A proline, its ring locked onto its own backbone, sits where a strand gives way to a loop in our target, a DUF1579 domain-containing protein. That loop and the neighbouring strands form the site for a 122-residue nanobody.

Target sequence: MGDFDFYVGTWNVVNRRLRERLTGSDEWEEFPGVSVAHGFFGGGGNFDEITFPTKGFSGATLRIFDPSTEQWSIYWMNSGRGELEQPPMVGRFVDGVGRFYADDKHEGRPVRCRFIWSEITATTARWEQAFSVDGERTWETNWIMTSTRAAD

Starting nanobody: EVQLVESGGRLVRTGGSLRLSCAASGFISRIGTMGWFRQAPGKEREVVAAIVIYNGITWHADSVKGRFTISRDNAKNTVYLQMNSLKPEDTAVYYCAAYLIGDEDDNDPNYWGQGTQVTVSS

Modelled complex:
């Protein structure tokens, strides 16, 4: 509980995203983001909106702590799709590093999806997404957000 | 359909200032972001600034940060680019562009203006 309190506020985000996933390609794109995050339920909930000014979309993320399992559920929403994405990413923080998992699909292919939150300080944070197609033996990172807390 | 009409491009001296305008008309309720792009002779079109309509968040390319400012008139469907401390390398055709609210797989603007020429002389 309270594990996402560090994220409350406004962040400037440098996105790096793999152009093609699960093809062996190493072609990345870079684009800006601005995230504004709020806490609720006394640290048991967290919500952010991330805006990508050079793209045609924004995202929103809802993060809810379950005291009975001591895990977070993380839900993503895309501004162009009127739905809350299911299933949530589920996981927890251990020693300042958050790891979250869900089963997903990529172009119809089953994948295991992982989020990692790391490198967390008062003014920095790192998030990454990776896919595995071999039962978590190997992972292809396909999106990295390097966030710096906004001044002003 | 959305139509974007730029104005304000002209010849200016190095160190000068210029303000570009882009008026949006038509079915504008689905516009999520408006931006300014430029294309210098022999170069690819590049984004220089963008503004997210619903929350006003702006972005500026490093090459223009501190010199150019994108803004929007909330009472009009008009976006501006204030260009200060102009340099010869800013010489380009400047295009207004609009993104509809879309999927994360769409990376290009849906609508473009006709372009307005900015020339910066030494």
């Amino acid at each position: 509980m309270g594990d996402f309190d560090f994220y409350v506020g406004t962040w400037n985000v440098v996105n790096r995203r793999l152009r093609e996933r699960l093809t062996g390609s190493d072609e990345w794109e870079e684009f800006p983001g601005v995230s504004v995050a709020h806490g609720f339920f006394g640290g048991g909930g967290n919500f952010d909106e991330i805006t990508f000014p050079t793209k045609g979309f924004s995202g929103a993320t809802l993060r809810i702590f379950d005291p009975s399992t001591e895990q977070w559920s993380i839900y993503w929403m895309n501004s162009g799709r009127g739905e809350l994405e299911q299933p949530p990413m589920v996981g927890r923080f251990v020693d300042g590093v958050g790891r979250f998992y869900a089963d997903d699909k990529h172009e119809g292919r089953p994948v295991r999806c992982r989020f990692i939150w790391s490198e967390i300080t008062a003014t920095t944070a790192r998030w990454e997404q990776a896919f595995s197609v071999d039962g978590e033996r190997t992972w292809e990172t396909n999106w990295i957000m390097t966030s710096t807390r906004a001044a002003d | 359909e959305v139509q974007l009409v730029e104005s304000g491009g002209r010849l200016v001296r190095t160190g000068g200032s210029l303000r570009l305008s882009c008026a949006a008309s038509g079915f504008i309720s689905r516009i999520g972001t408006m931006g300014w792009f430029r294309q210098a002779p022999g170069k690819e079109r590049e984004v220089v600034a963008a503004i997210v309509i619903y929350n006003g968040i702006t972005w500026h390319a490093d090459s223009v940060k501190g010199r150019f400012t994108i803004s929007r008139d909330n009472a009009k469907n008009t976006v501006y680019l204030q260009m200060n401390s102009l340099k010869p390398e800013d010489t380009a055709v400047y295009y207004c562009a609009a993104y509809l609210i879309g999927d994360e797989d769409d990376n290009d603007p849906n609508y473009w203006g006709q372009g307005t020429q900015v020339t910066v002389s030494s």

Numbering runs sequentially along each chain and follows no antibody scheme. All structures and binding effects here come from computation, and none has been measured.

At the outset, the binder's CDR2 lies against target Glu49, Thr51 and Pro53, while CDR3 follows the target loop from Thr54 to Phe57. Each step modifies the current lead, the best design so far, and is compared with it.

## Step 1: Tyr99→Trp

The Tyr99→Trp variant is predicted to bind on par with the current lead. In CDR3, either ring rests against target Thr54, Lys55 and Gly56 and donates a hydrogen bond to the Thr54 backbone. The larger indole finds no new partner, and tyrosine stays.

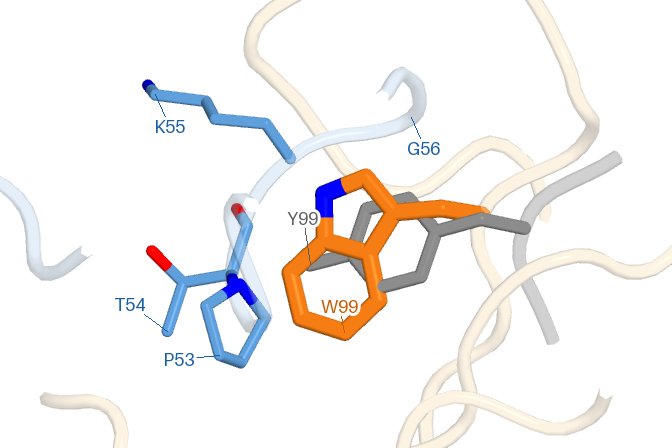
Tyr99→Trp, with the old side chain in gray, the new one in orange, and target Pro53, Thr54, Lys55 and Gly56 in blue. Dashes in these pictures mark polar contacts in a single prediction; the discussion ignores those that don't recur across predictions.

## Step 2: Val52→Thr

With Val52→Thr, the modelled binder is as tight as the current lead. This CDR2 valine touches target Thr51 and Pro53. Threonine, similar in shape but more polar, keeps only Thr51, and the salt bridge from binder Asp103 to target Arg81 also disappears. These losses seem to cost little, but the substitution is not adopted.

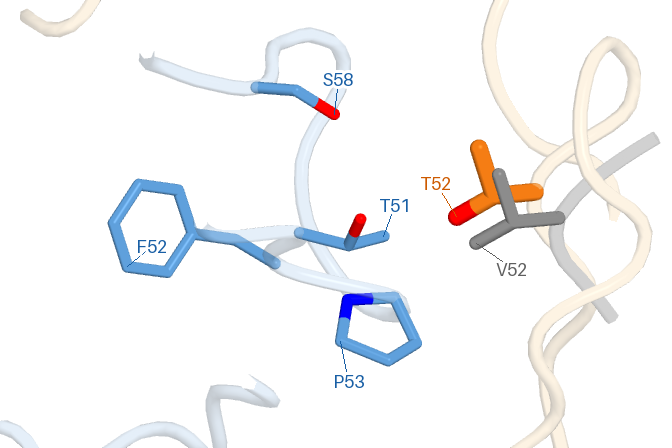
Val52→Thr beside target Thr51, Phe52, Pro53 and Ser58.

## Step 3: Val52→Leu

If Val52→Leu is applied, predicted binding drops sharply. Leucine still reaches target Thr51 and Pro53, but its neighbours suffer: binder Tyr54 loses its hydrogen bond to target Ser58, and binder Asn55 its bond to target Thr51. The longer side chain probably pushes CDR2 out of position, so valine remains.

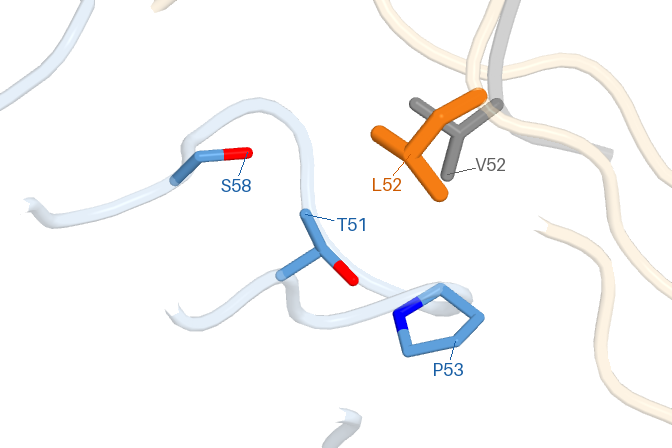
Val52→Leu with target Thr51, Pro53 and Ser58.

## Step 4: Asn55→Gly

Computed binding under Asn55→Gly is severely impaired. The CDR2 asparagine hydrogen-bonds to target Thr51, whereas the glycine variant cannot be placed reliably on the target, leaving its contacts uncertain. Losing the amide and loosening the loop are both plausible causes. We keep asparagine.

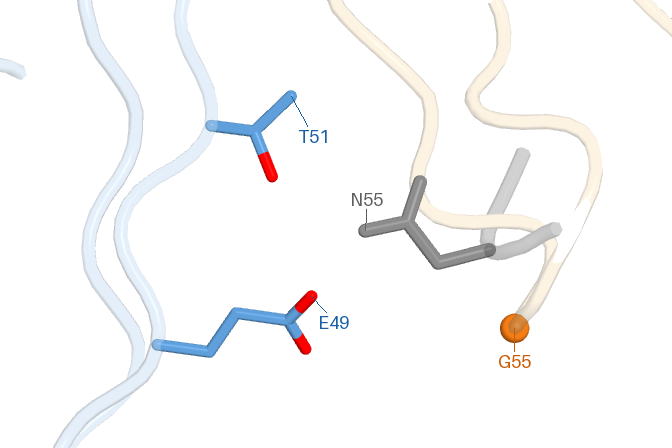
Asn55→Gly near target Glu49 and Thr51.

## Step 5: Tyr54→Leu

For the Tyr54→Leu variant, predicted binding is weaker than that of the current lead. This CDR2 tyrosine leans on target Glu49 and hydrogen-bonds to it and to target Ser58. Leucine has no hydroxyl and makes no lasting contact. A new contact between binder Thr33 and target Pro53 apparently cannot compensate, and the lead is unchanged.

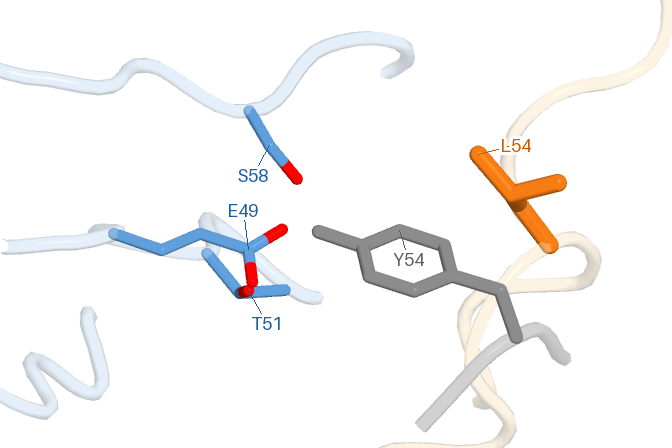
Tyr54→Leu with target Glu49, Thr51 and Ser58.

## Step 6: Tyr54→Phe + Asp103→Ser

Tyr54→Phe + Asp103→Ser gives a binder expected to be looser than the current lead. Phenylalanine lies against target Ser58 but lacks tyrosine's hydrogen bonds. In CDR3, serine only grazes target Gly56 and Phe57, and the salt bridge with target Arg81 passes from binder Asp103 to Glu104. The missing tyrosine hydroxyl is a reasonable suspect, though we cannot separate the two substitutions. Neither is kept.

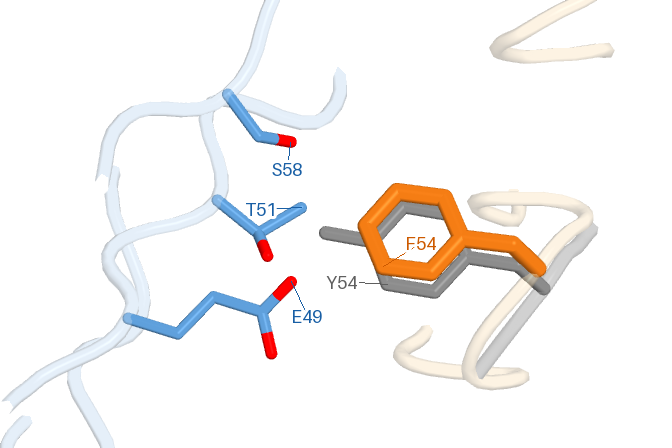
Tyr54→Phe beside target Glu49, Thr51 and Ser58.

## Step 7: Gly32→Asn

If we apply Gly32→Asn, predicted binding goes up. The CDR1 glycine has no persistent contact with the target, while asparagine settles against target Gly56. A glycine in the target leaves its backbone accessible, and the added side chain probably takes advantage of that opening. This variant becomes the current lead.

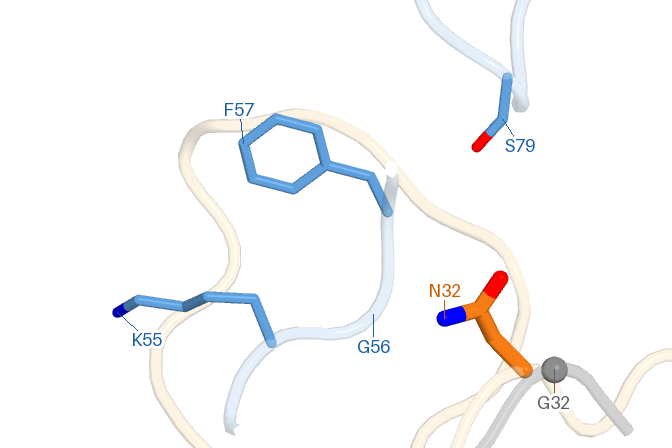
Gly32→Asn with target Lys55, Gly56, Phe57 and Ser79.

## Step 8: Asn107→Ser

Modelled binding under Asn107→Ser is preserved. The CDR3 asparagine hydrogen-bonds to target Lys55, which the shorter serine only brushes. That bond may be worth little, as often happens when water can satisfy the same polar groups. The lead retains asparagine.

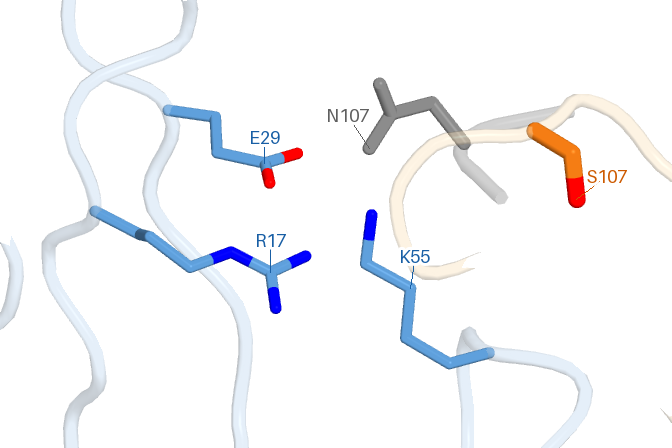
Asn107→Ser near target Arg17, Glu29 and Lys55.

## Step 9: Tyr54→Thr

The Tyr54→Thr variant is predicted to bind far more weakly than the current lead. Threonine gives up the bonds to target Glu49 and Ser58 without forming any stable contact, and binder Ile57 comes away from target Thr51. A hydroxyl alone seems insufficient without the long ring that carries it to its partners. Tyrosine stays.

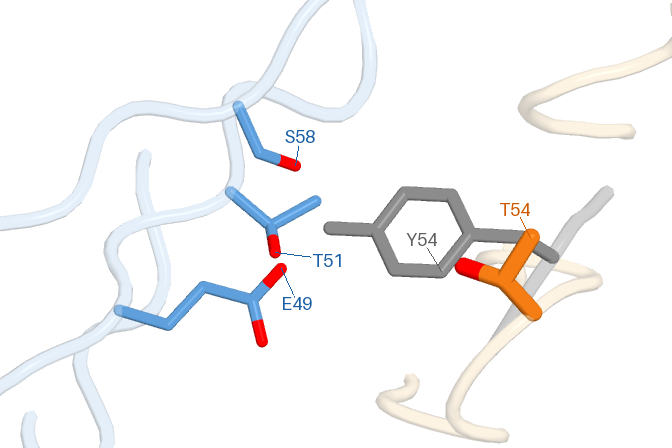
Tyr54→Thr with target Glu49, Thr51 and Ser58.

## Step 10: Thr33→Ser + Asn107→Ser

Thr33→Ser + Asn107→Ser yields a binder computed to be tighter than the current lead. In CDR1, Thr33 hydrogen-bonds to the backbone of target Lys55, and serine extends this to the backbone of target Pro53. Binder Ser107 keeps asparagine's bond to target Lys55 and adds target Glu29. Binder Asn32 also gains a bond to the Lys55 backbone, while binder Tyr99 leaves target Gly56.

Asn107→Ser alone is neutral in step 8, so the gain points to Ser33 or to the pair acting together. Removing threonine's methyl group may let CDR1 fit the loop more closely. Both substitutions are carried forward.

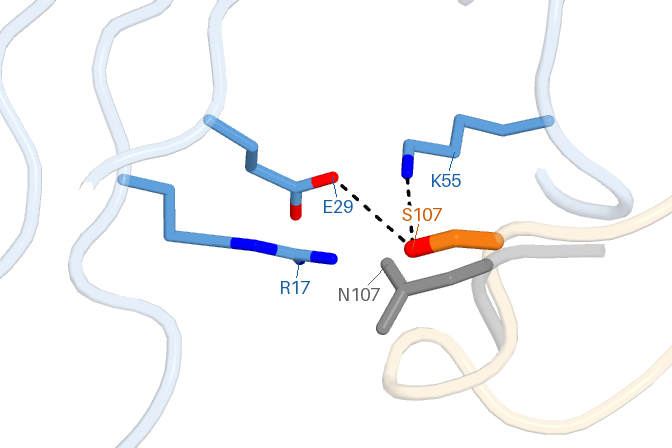
Asn107→Ser beside target Arg17, Glu29 and Lys55.

## Step 11: Leu100→Ser

If Leu100→Ser is applied, predicted binding stays flat. Both residues at this CDR3 position make only glancing contact with target Gly56, which probably explains why exchanging a hydrophobic side chain for a small polar one matters so little. The lead is unchanged.

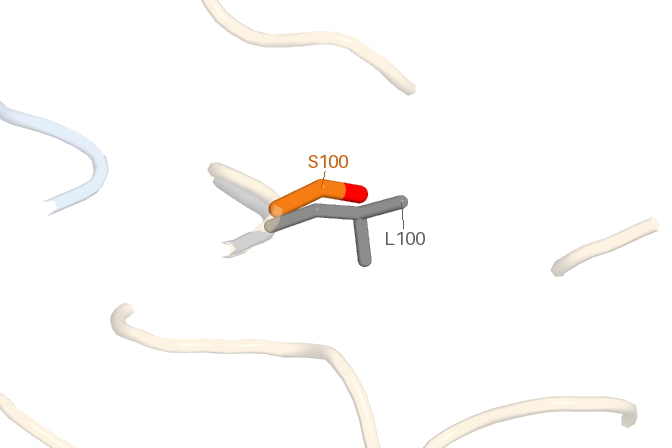
Leu100→Ser, with no target residue close enough to be drawn.

## Step 12: Asn32→Tyr + Ser107→Asp

Binding under Asn32→Tyr + Ser107→Asp is expected to hold steady. Where asparagine meets target Lys55 and Gly56, tyrosine spreads from Lys55 to Ser58 and hydrogen-bonds to target Ser58 and the backbones of Phe52 and Phe57. Aspartate replaces serine's hydrogen bonds with salt bridges to target Arg19 and Lys55, but sits near the negative charge of target Glu29. Binder Ser33 also loses its bond to the Lys55 backbone. Gains and penalties may cancel, and the pair is set aside.

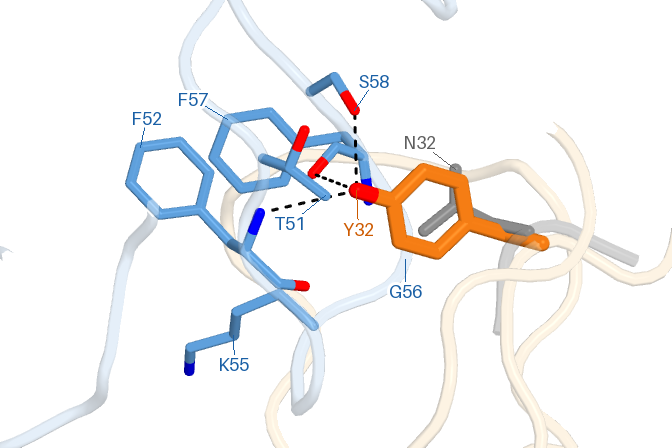
Asn32→Tyr with target Thr51, Phe52 and Lys55 through Ser58.

## Step 13: Val52→Tyr

For the Val52→Tyr variant, modelled binding is much weaker than that of the current lead. Valine here touches only target Pro53. Tyrosine instead presses against target Thr51 and Ser58 and hydrogen-bonds to target Glu49, as binder Asn55 now does too. Meanwhile, binder Tyr54 loses its hold on Glu49 and its bond to Ser58. As with leucine, extra bulk appears to displace a valuable neighbour, and the variant is dropped.

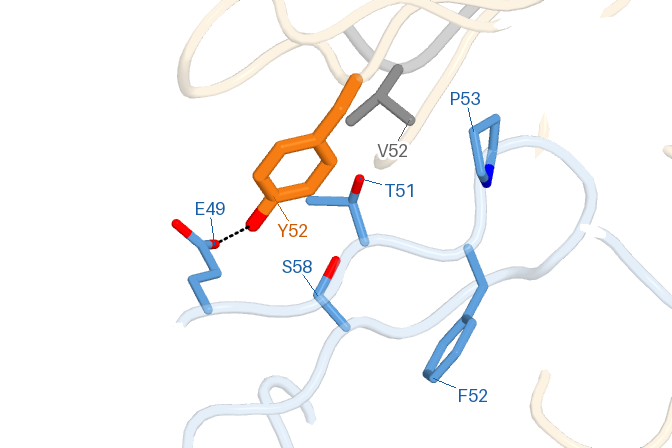
Val52→Tyr among target Glu49, Thr51, Phe52, Pro53 and Ser58.

## Step 14: Ser107→Thr

With Ser107→Thr, the binder is predicted to be as tight as the current lead. Serine's hydrogen bonds to target Glu29 and Lys55 give way to faint contacts with those residues and target Arg19. This again suggests that the bonds at this position contribute little by themselves. Serine remains.

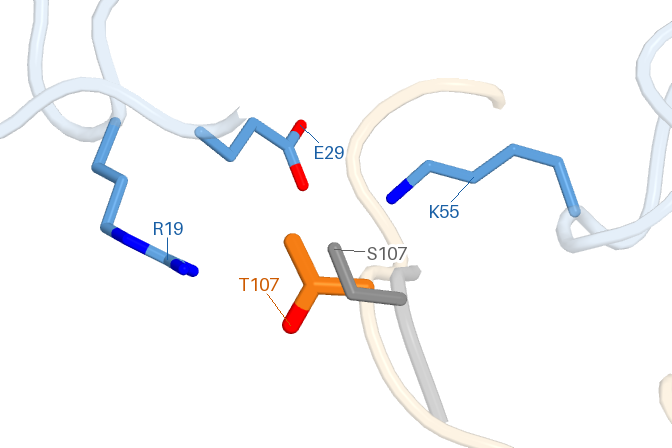
Ser107→Thr near target Arg19, Glu29 and Lys55.

## Step 15: Tyr99→Ala + Asp105→Arg

If Tyr99→Ala + Asp105→Arg is applied to CDR3, computed binding stays level. Alanine keeps tyrosine's contact with target Lys55 but not Thr54. Aspartate only skims target Arg17, and arginine finds no regular partner.

Elsewhere, binder Ala50 meets target Thr54, and binder Glu104 hydrogen-bonds to target Trp76. Binder Ser107 trades its bonds to target Glu29 and Lys55 for a backbone bond with target Gly56. These adjustments may offset the lost ring. Neither substitution is adopted.

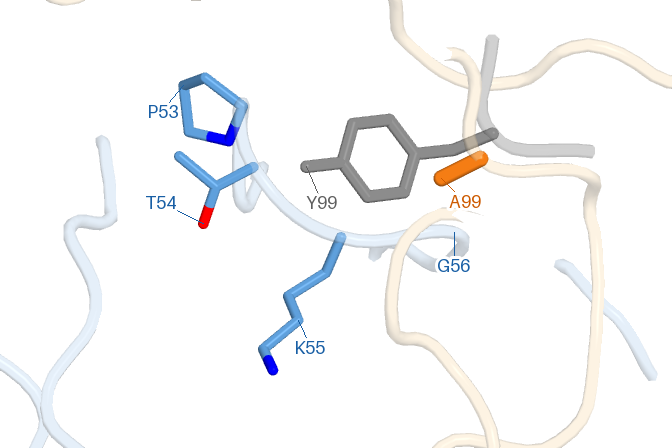
Tyr99→Ala with target Pro53, Thr54, Lys55 and Gly56.

## Step 16: Tyr54→Ala

Predicted binding under Tyr54→Ala is impaired. Alanine makes no sustained contact, so the links to target Glu49 and Ser58 vanish, and we keep tyrosine. The contacts at this position do not explain why alanine and leucine cost less than threonine.

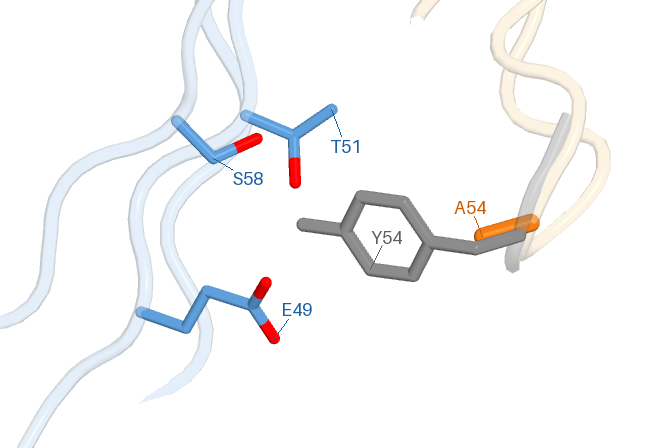
Tyr54→Ala beside target Glu49, Thr51 and Ser58.

## Step 17: Val52→Thr

The Val52→Thr variant is predicted to bind more strongly than the current lead. Contact shifts from target Pro53 to Thr51, while binder Ala50 gains packing against target Thr54 and binder Tyr54 against target Ser58. Being close to valine in size, threonine probably lets its neighbours settle without crowding them. The same substitution is neutral in step 2, so its benefit appears to depend on the changes adopted since. It is kept.

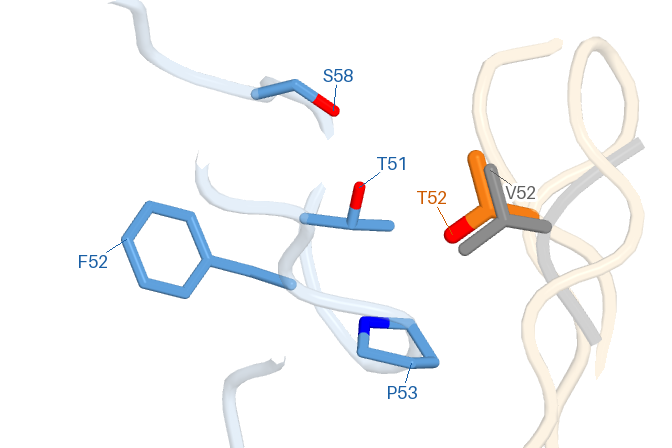
Val52→Thr with target Thr51, Phe52, Pro53 and Ser58.

## What the target wants

The best design overall carries Gly32→Asn + Thr33→Ser + Val52→Thr + Asn107→Ser. It is predicted to bind far better than the starting nanobody, and its interface is modelled with confidence.

Final sequence: EVQLVESGGRLVRTGGSLRLSCAASGFISRINSMGWFRQAPGKEREVVAAITIYNGITWHADSVKGRFTISRDNAKNTVYLQMNSLKPEDTAVYYCAAYLIGDEDDSDPNYWGQGTQVTVSS

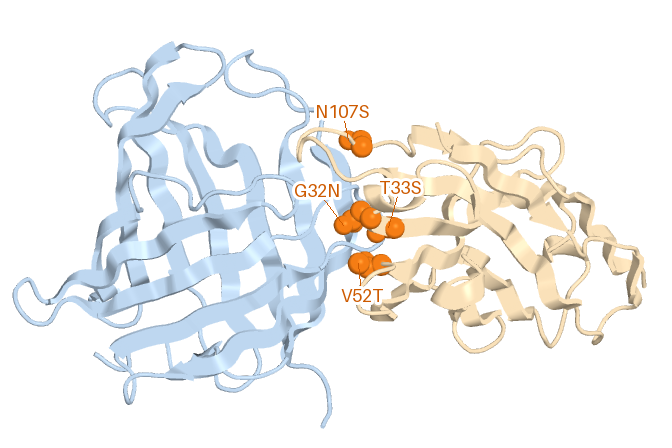
The final complex, with the target in pale blue, the binder in pale orange and the substituted side chains as orange spheres.

The predictions favor a binder anchored through CDR2. Position 54 needs tyrosine's combination of reach and hydrogen bonding toward target Glu49 and Ser58, since every variant replacing it fares worse. Binder Asn55 is best left to bond with target Thr51. Position 52 suits a small, beta-branched residue, with threonine preferred in the final setting. Binder Ala50, Ile57 and Trp59 cover the surface around target Pro32, Val34, Pro53 and Thr54, although no step tests them.

Along the target loop, the predictions favor compact polar CDR1 residues, Asn32 and Ser33, that hydrogen-bond to exposed backbone. CDR3 also holds this loop, pairing binder Gly102 with target Gly56, but positions 99, 100, 105 and 107 tolerate the substitutions tried. The changes to avoid in the binder are bulk at 52, loss of tyrosine at 54 and glycine at 55.